Q: The target is the actin-like protein N-terminal domain-containing protein from unclassified Asticcacaulis.

Target sequence: MPSEPVYSRAVITIDSHKAQITRLNHDSHHSHLIRASGKSTPQHNSDVRHVHEFFAAVCDDLTGLEQVLVTGGHSGLSEFRHYVTSHRPALVNRIVGYETVNDPTEGQRVAFGRAYFDKIRDGLVP

Starting minibinder: MEEAEALDFENATDEEFEEMYKRLRRFVEALRKRGFRDPAARRELNRLYMIFHAALRRAMRKR

Modelled complex:
């Protein structure tokens, strides 16, 4: 019986409103989107709890992964990094890097991540 | 020559980057089969990874 793909690594692209999460291995990948609630309440755009709930949902989705590469714009990375270091210290050790990018395609995320993780596996860390 | 190389990287499609990664992986696997004991081979591998990532960073910084 063919096995389901097993993903121990992911590359994400994140800001304060959405996260594109691409799980991958050398042969396959699967992406999905987690969005901050776009139409939940009239107060969502000023509610710090709303942003933290979104970041929490993203971190929950990353639970169990061995390595994560985080990409995004400078301010989005700074906000997410701050959230992780303050509220999710167990995830800090899983994140192998933060890379500033401008809205990468799924293919770009996959290629960048695969090579990034391969370089670490080969003992050639940044 | 360098300008031609820059245009290739700047204009690479997702499929071209996937093909470039597959070629990199084949080189890596070939070196692994021979045993990664040669420091010069390891330095060359690091250089190849750095070139590949630089090309992708340039593509991902562009619109």
């Amino acid at each position: 019986m063919p096995s389901e793909p097993v993903y121990s690594r992911a590359v994400i692209t994140i800001d304060s409103h959405k996260a594109q999460i691409t799980r991958l291995n050398h042969d396959s990948h699967h992406s999905h989107l987690i969005r901050a609630s776009g139409k939940s309440t009239p107060q969502h755009n000023s509610d710090v709890r709303h942003v933290h709930e979104f970041f929490a949902a993203v971190c929950d989705d990353l639970t169990g992964l061995e390595q994560v590469l985080v990409t995004g714009g400078h301010s989005g990375l700074s906000e997410f990094r701050h959230y992780v270091t303050s509220h999710r210290p167990a995830l800090v050790n899983r994140i192998v890097g933060y890379e500033t990018v401008n809205d990468p395609t799924e293919g770009q995320r996959v290629a960048f991540g695969r090579a990034y993780f391969d370089k670490i596996r080969d003992g050639l860390v940044p | 020559m360098e300008e031609a190389e820059a245009l290739d990287f700047e204009n690479a499609t997702d499929e071209e980057f996937e093909e470039m990664y597959k070629r990199l992986r084949r080189f890596v696997e070939a070196l692994r089969k021979r045993g990664f004991r040669d420091p010069a081979a390891r330095r060359e591998l690091n250089r190849l990874y750095m070139i590949f990532h630089a090309a992708l960073r340039r593509a991902m910084r562009k619109r």

A: All structures and binding outcomes here are model predictions, so experiments might show something different.

Q: Does swapping the binder's tyrosine 21 to lysine help, hurt or do neither?

A: It is predicted to hurt. Tyr21, in helix 2, rests against the target's His26, Arg114, Ala115 and Asp118, and hydrogen-bonds to Asp118. The lysine design has no reliable pose, but a flexible, charged chain probably covers this patch less well than a ring.

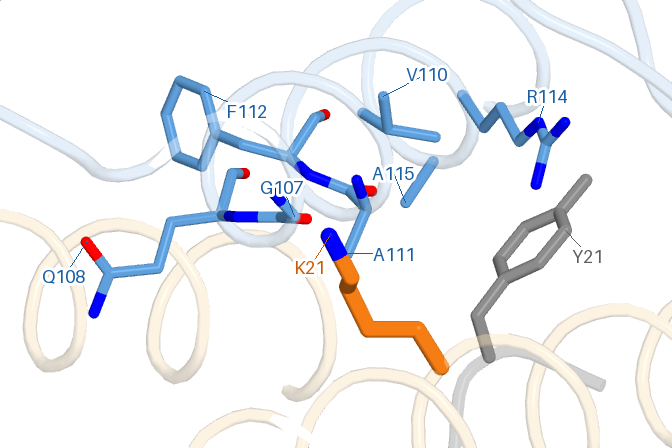
Tyrosine 21 to lysine is overlaid on the earlier pose, with the old side chain gray, the new one orange and target residues, including Arg114 and Ala115, blue. Dashes in these pictures mark polar contacts in a single prediction; the discussion ignores those that don't recur across predictions.

Q: Say whether arginine 57 to aspartate raises binding.

A: It doesn't; predicted binding falls sharply. Arg57, in helix 3, forms a salt bridge with the target's Glu99 and leans on Phe112. The new pose is uncertain, but aspartate would likely turn that attraction into repulsion.

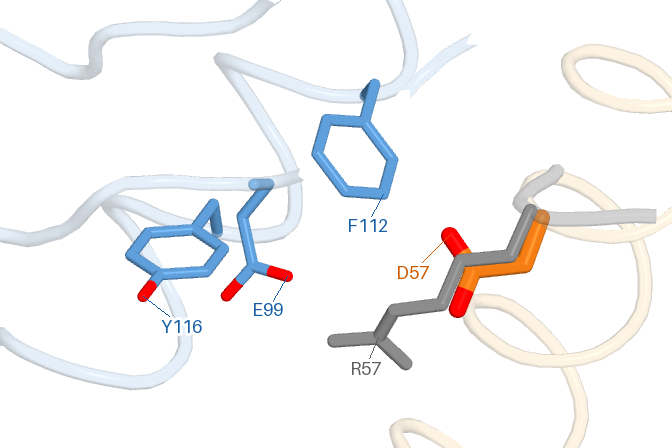
Arginine 57 to aspartate is shown with target Glu99, Phe112 and Tyr116.

Q: With tyrosine 21 to aspartate and arginine 25 to alanine, would the binder hold on more firmly?

A: No, far less firmly, the model predicts, and it cannot place the binder with confidence. Besides giving up the Tyr21 ring, helix 2 loses Arg25, which hydrogen-bonds to the target's His26. Aspartate may also repel target Asp118, though the swaps' effects cannot be separated.

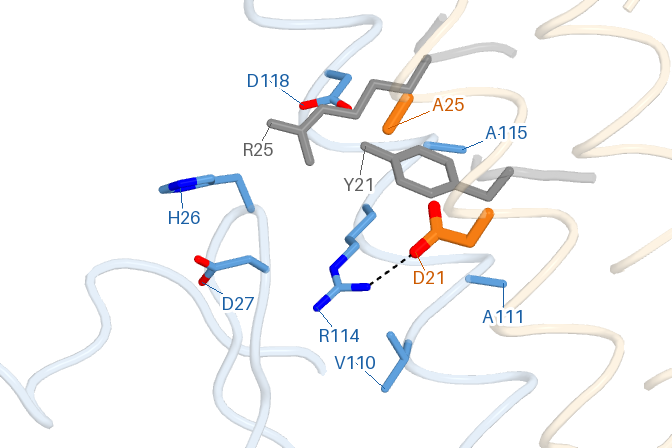
Tyrosine 21 to aspartate and arginine 25 to alanine appear with target His26, Arg114 and Asp118.

Q: Is the binder worse than the current lead after tyrosine 21 to isoleucine and histidine 53 to tyrosine?

A: Yes, it is expected to bind far worse. His53, in helix 3, nestles against the target's Phe112, Ala115 and Tyr116. Tyrosine might crowd that site, or isoleucine might replace the Tyr21 ring poorly; there is no dependable pose to tell which.

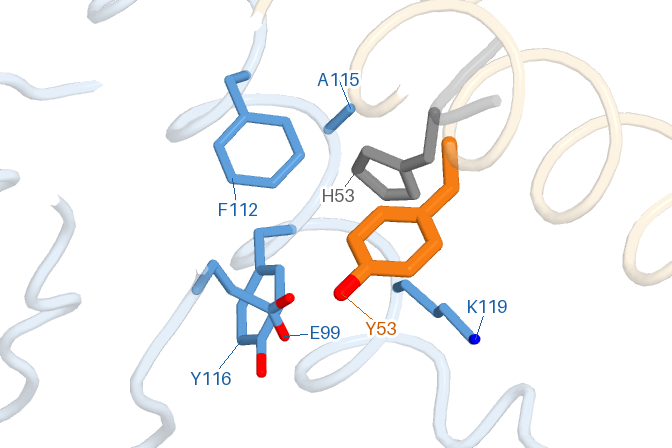
Histidine 53 to tyrosine is drawn beside target Phe112, Ala115 and Tyr116.

Q: Does binding get better or worse with arginine 25 to glutamate and methionine 60 to arginine?

A: Much worse, by prediction, with no trustworthy pose. Met60, late in helix 3, lies among the target's Val101, Pro104, Gln108 and Phe112. A charge probably suits this largely nonpolar pocket badly, and losing Arg25's bonds to target His26 may contribute.

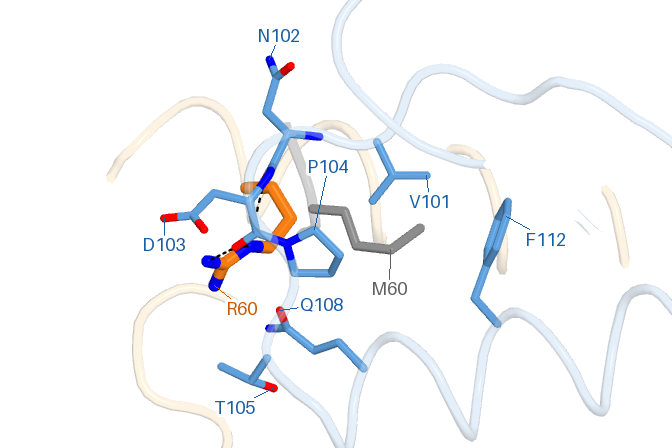
Methionine 60 to arginine appears among target Val101, Pro104, Gln108 and Phe112.

Q: Rate alanine 55 to glycine: helps, hurts or neutral?

A: It helps greatly in the model, and this design becomes the current lead. Neither residue at this helix 3 position keeps contact with the target. Nearby, binder Tyr49 leaves target Ala115, settles against Asp122 and bonds to the Asp118 backbone, while binder His53 reaches target Lys119. Glycine usually destabilizes helices, and these small shifts don't clearly explain the gain.

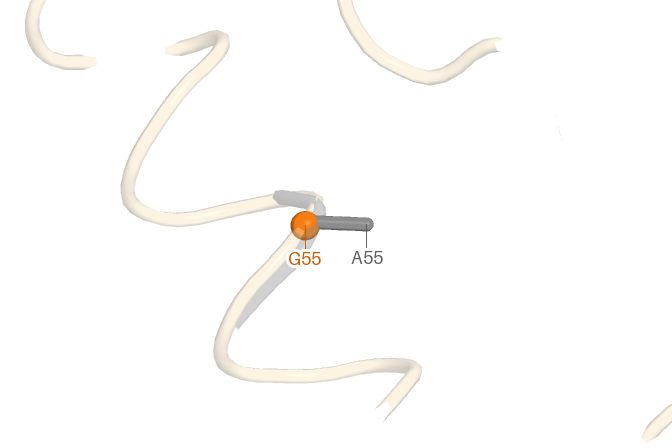
Alanine 55 to glycine is shown with no target residue close enough to draw.

Q: Say whether leucine 56 to tryptophan with arginine 61 to serine raises binding.

A: It doesn't; computed binding drops steeply. In helix 3, tryptophan keeps leucine's contacts with target Ala111 and Phe112 and adds Ala115, but binder Phe52 loses Ala111, suggesting crowding. Serine also lacks Arg61's hydrogen bond to the target's Thr100 backbone. Either could matter.

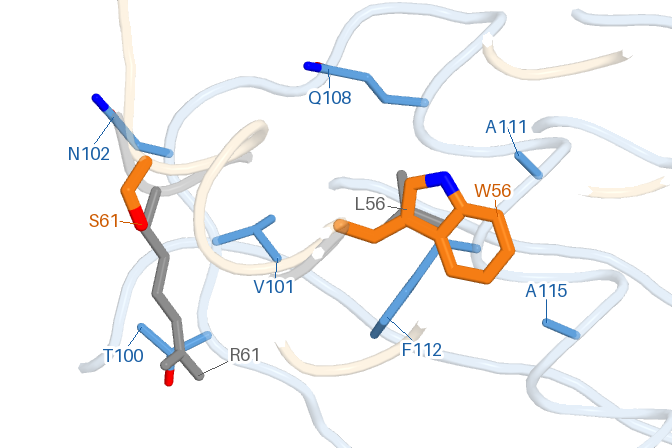
Leucine 56 to tryptophan and arginine 61 to serine appear with target Thr100, Ala111 and Phe112.

Q: Would glutamate 18 to arginine and leucine 45 to arginine give a firmer hold?

A: No, the predicted hold is about the same, and the lead stays. In helix 2, Glu18 only grazes target Arg114, and its replacement finds no steady partner. In helix 3, Arg45 rests on target Asp122, which leucine only brushes. Both positions seem peripheral.

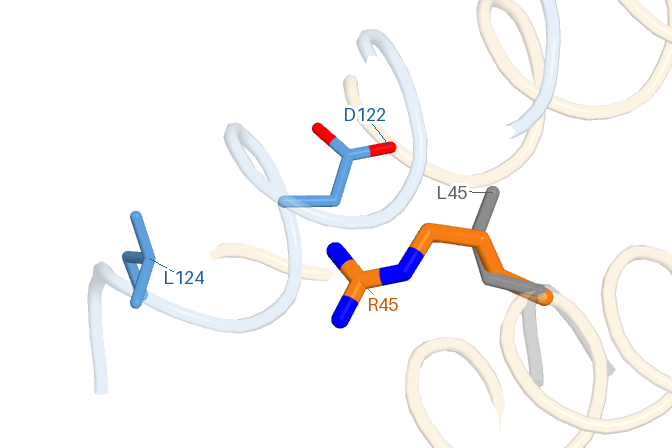
Leucine 45 to arginine is drawn with target Asp122 and Leu124.

Q: Is the binder worse after tyrosine 49 to asparagine and arginine 63 to glutamate?

A: Yes, far worse in the prediction, with no reliable pose. Tyr49, in helix 3, spans the target's Asp118, Lys119, Asp122 and Leu124, which asparagine is probably too short to do. Terminal Arg63 bonds through its backbone to target Asn102, and glutamate there might repel neighboring Asp103.

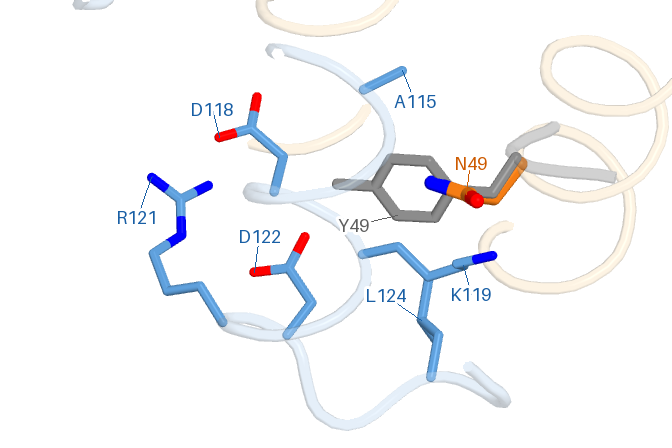
Tyrosine 49 to asparagine appears with target Asp118, Lys119, Asp122 and Leu124.

Q: Which way does binding go with phenylalanine 36 to threonine and tyrosine 49 to phenylalanine?

A: It is predicted to worsen. Phe49 keeps much of the ring's packing but loses the hydrogen bonds to target Asp122 and the Asp118 backbone. Binder loop position 36 only skims Asp122 either way, so the missing hydroxyl is the likelier cause, though it isn't isolated.

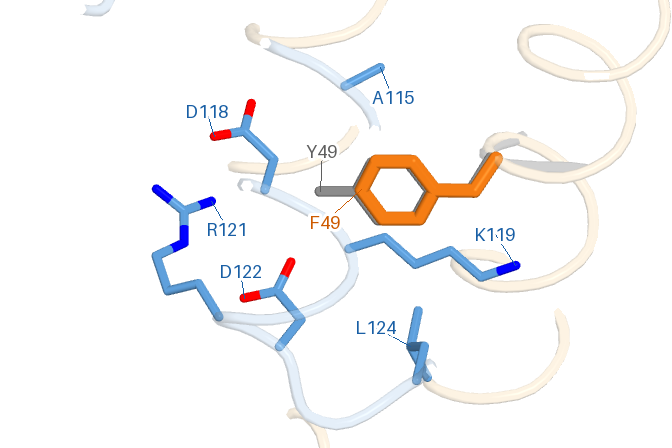
Tyrosine 49 to phenylalanine is shown against target Ala115, Asp118 and Asp122.

Q: How do you rate phenylalanine 17 to valine with phenylalanine 36 to leucine?

A: The pair helps predicted binding, and both join Gly55 in the current lead. In helix 2, Phe17 presses on target Gln108, whereas valine hardly reaches it; Leu36 still just skims target Asp122. Binder Arg25 trades a salt bridge with target Asp27 for a bond to the His26 backbone, and binder Arg42 bonds to the target's Gly123 backbone. Smaller side chains may let the helices settle differently.

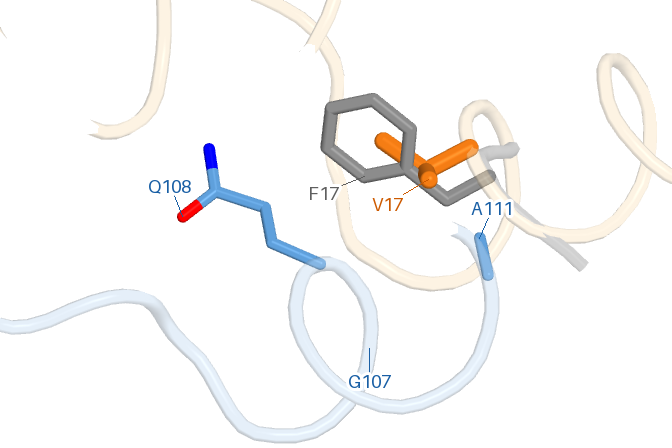
Phenylalanine 17 to valine appears beside target Gly107, Gln108 and Ala111.

Q: Does aspartate 14 to serine raise binding?

A: It doesn't; modelled binding is flat, so Asp14 stays. This helix 2 residue hydrogen-bonds to the target's Thr105 and Gly107 backbone, while serine makes only glancing contact. Those bonds apparently add little, perhaps because water competes for them.

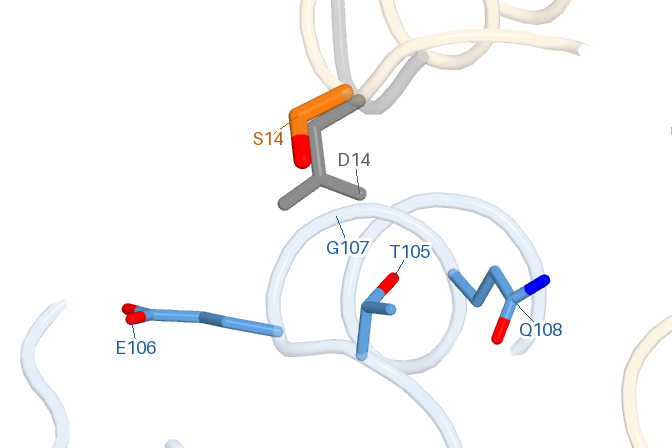
Aspartate 14 to serine is drawn with target Thr105 and Gly107.

Q: Would the binder grip more firmly with glutamate 29 to threonine and arginine 32 to leucine?

A: No, about as firmly, by prediction, and neither helix 2 swap is kept. Position 29 has no steady partner in either design. Arg32 forms a salt bridge with target Asp122 but sits near the positive Arg121. Leucine still touches Asp122 and removes both attraction and repulsion, which may cancel.

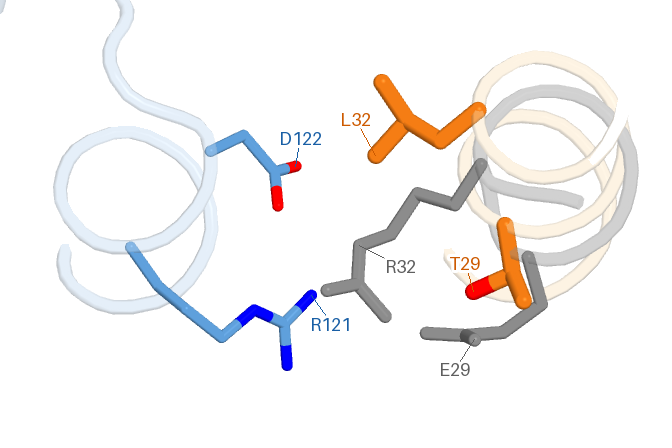
Arginine 32 to leucine and glutamate 29 to threonine appear with target Arg121 and Asp122.

Q: Is a design with aspartate 14 to glutamine and asparagine 46 to tyrosine worse than the current lead?

A: Yes, it is computed to bind worse. Gln14 loses the hydrogen bonds to target Thr105 and Gly107, and Tyr46, in helix 3, scarcely meets target Leu124, where asparagine sits snugly. Since serine sheds the same bonds harmlessly, glutamine's length or the new tyrosine is the more plausible cause.

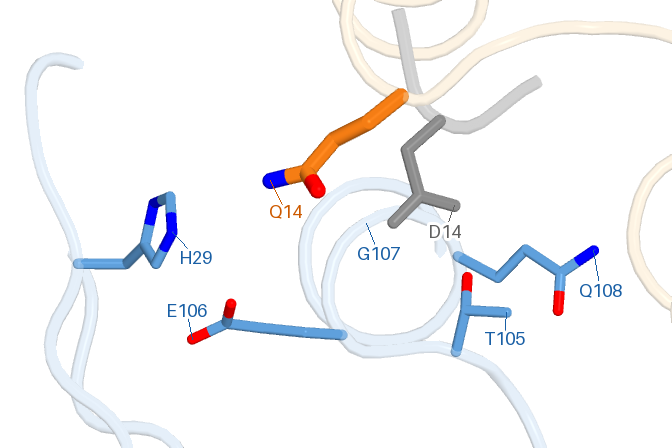
Aspartate 14 to glutamine is shown near target Thr105, Glu106 and Gly107.

Q: Does binding get better or worse with phenylalanine 52 to glutamine and arginine 63 to tyrosine?

A: Far worse, the model suggests. Phe52, in helix 3, covers the target's Ala111 and Ala115, while glutamine keeps only Ala115. Binder position 63 just brushes target Asn102 before and after, so lost nonpolar cover seems the likelier explanation.

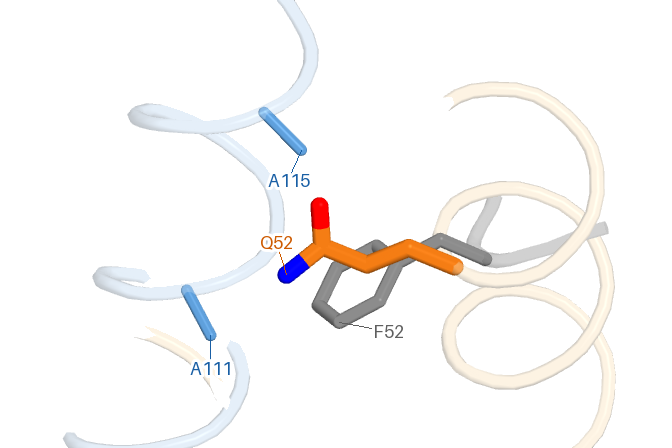
Phenylalanine 52 to glutamine appears with target Ala111 and Ala115.

Q: Rate leucine 7 to isoleucine with histidine 53 to leucine: helps, hurts or neutral?

A: It is predicted to help, and both swaps are kept. Loop position 7 has no lasting target contact either way. Leu53 gives up target Lys119 and a bond to the Tyr116 backbone, but still lies against Phe112, Ala115 and Tyr116 and adds Pro126, a nonpolar patch that plausibly suits it. Binder Asn46 also gains a hydrogen bond to target Lys119, and binder Arg61 a salt bridge with target Glu99.

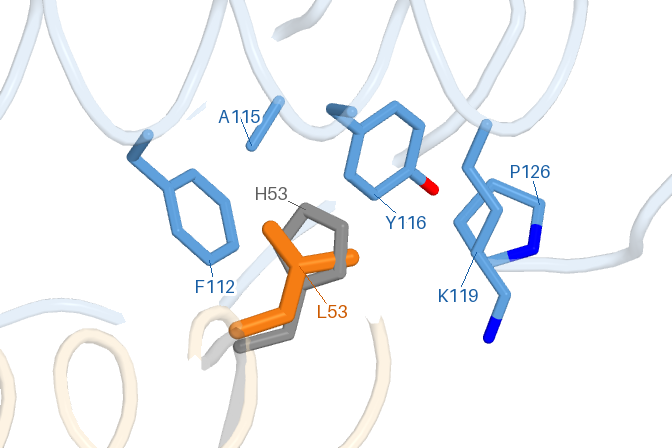
Histidine 53 to leucine is drawn among target Phe112, Tyr116 and Pro126.

Q: Which design is best overall?

A: That one, with far better predicted binding than the start. It carries leucine 7 to isoleucine, phenylalanine 17 to valine, phenylalanine 36 to leucine, histidine 53 to leucine and alanine 55 to glycine.

Final sequence: MEEAEAIDFENATDEEVEEMYKRLRRFVEALRKRGLRDPAARRELNRLYMIFLAGLRRAMRKR

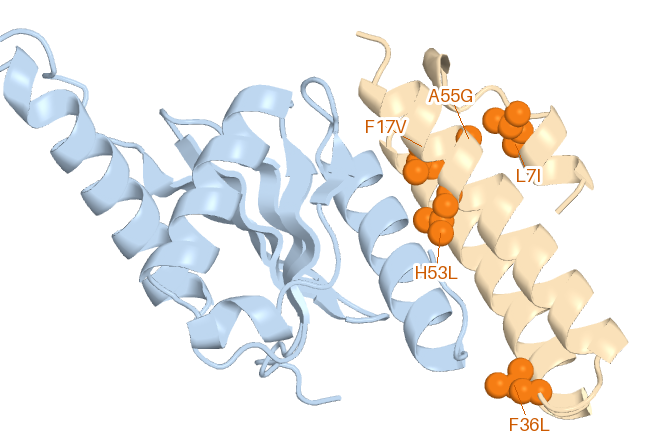
The final complex shows the target in pale blue, the binder in pale orange and changed side chains as orange spheres.

Q: What does this target want from a binder?

A: The predictions favor a nonpolar helix face, with Phe52, Leu53, Leu56 and Met60 covering the target around Ala111, Phe112 and Ala115. They favor tyrosines at binder positions 21 and 49, offering rings for packing and hydroxyls for target Asp118 and Asp122, and a positive Arg57 opposite target Glu99. Glycine is preferred at 55 for unclear reasons, as are smaller nonpolar residues at 17 and 36 together, while positions 18, 29, 32 and 45 look tolerant.

They argue against an acid at binder position 57 and against losing the ring at 21. Less certainly, because the swaps come in pairs, they disfavor charge at 60, extra bulk at 56, a polar residue at 52, and removing Arg25 or the Tyr49 hydroxyl.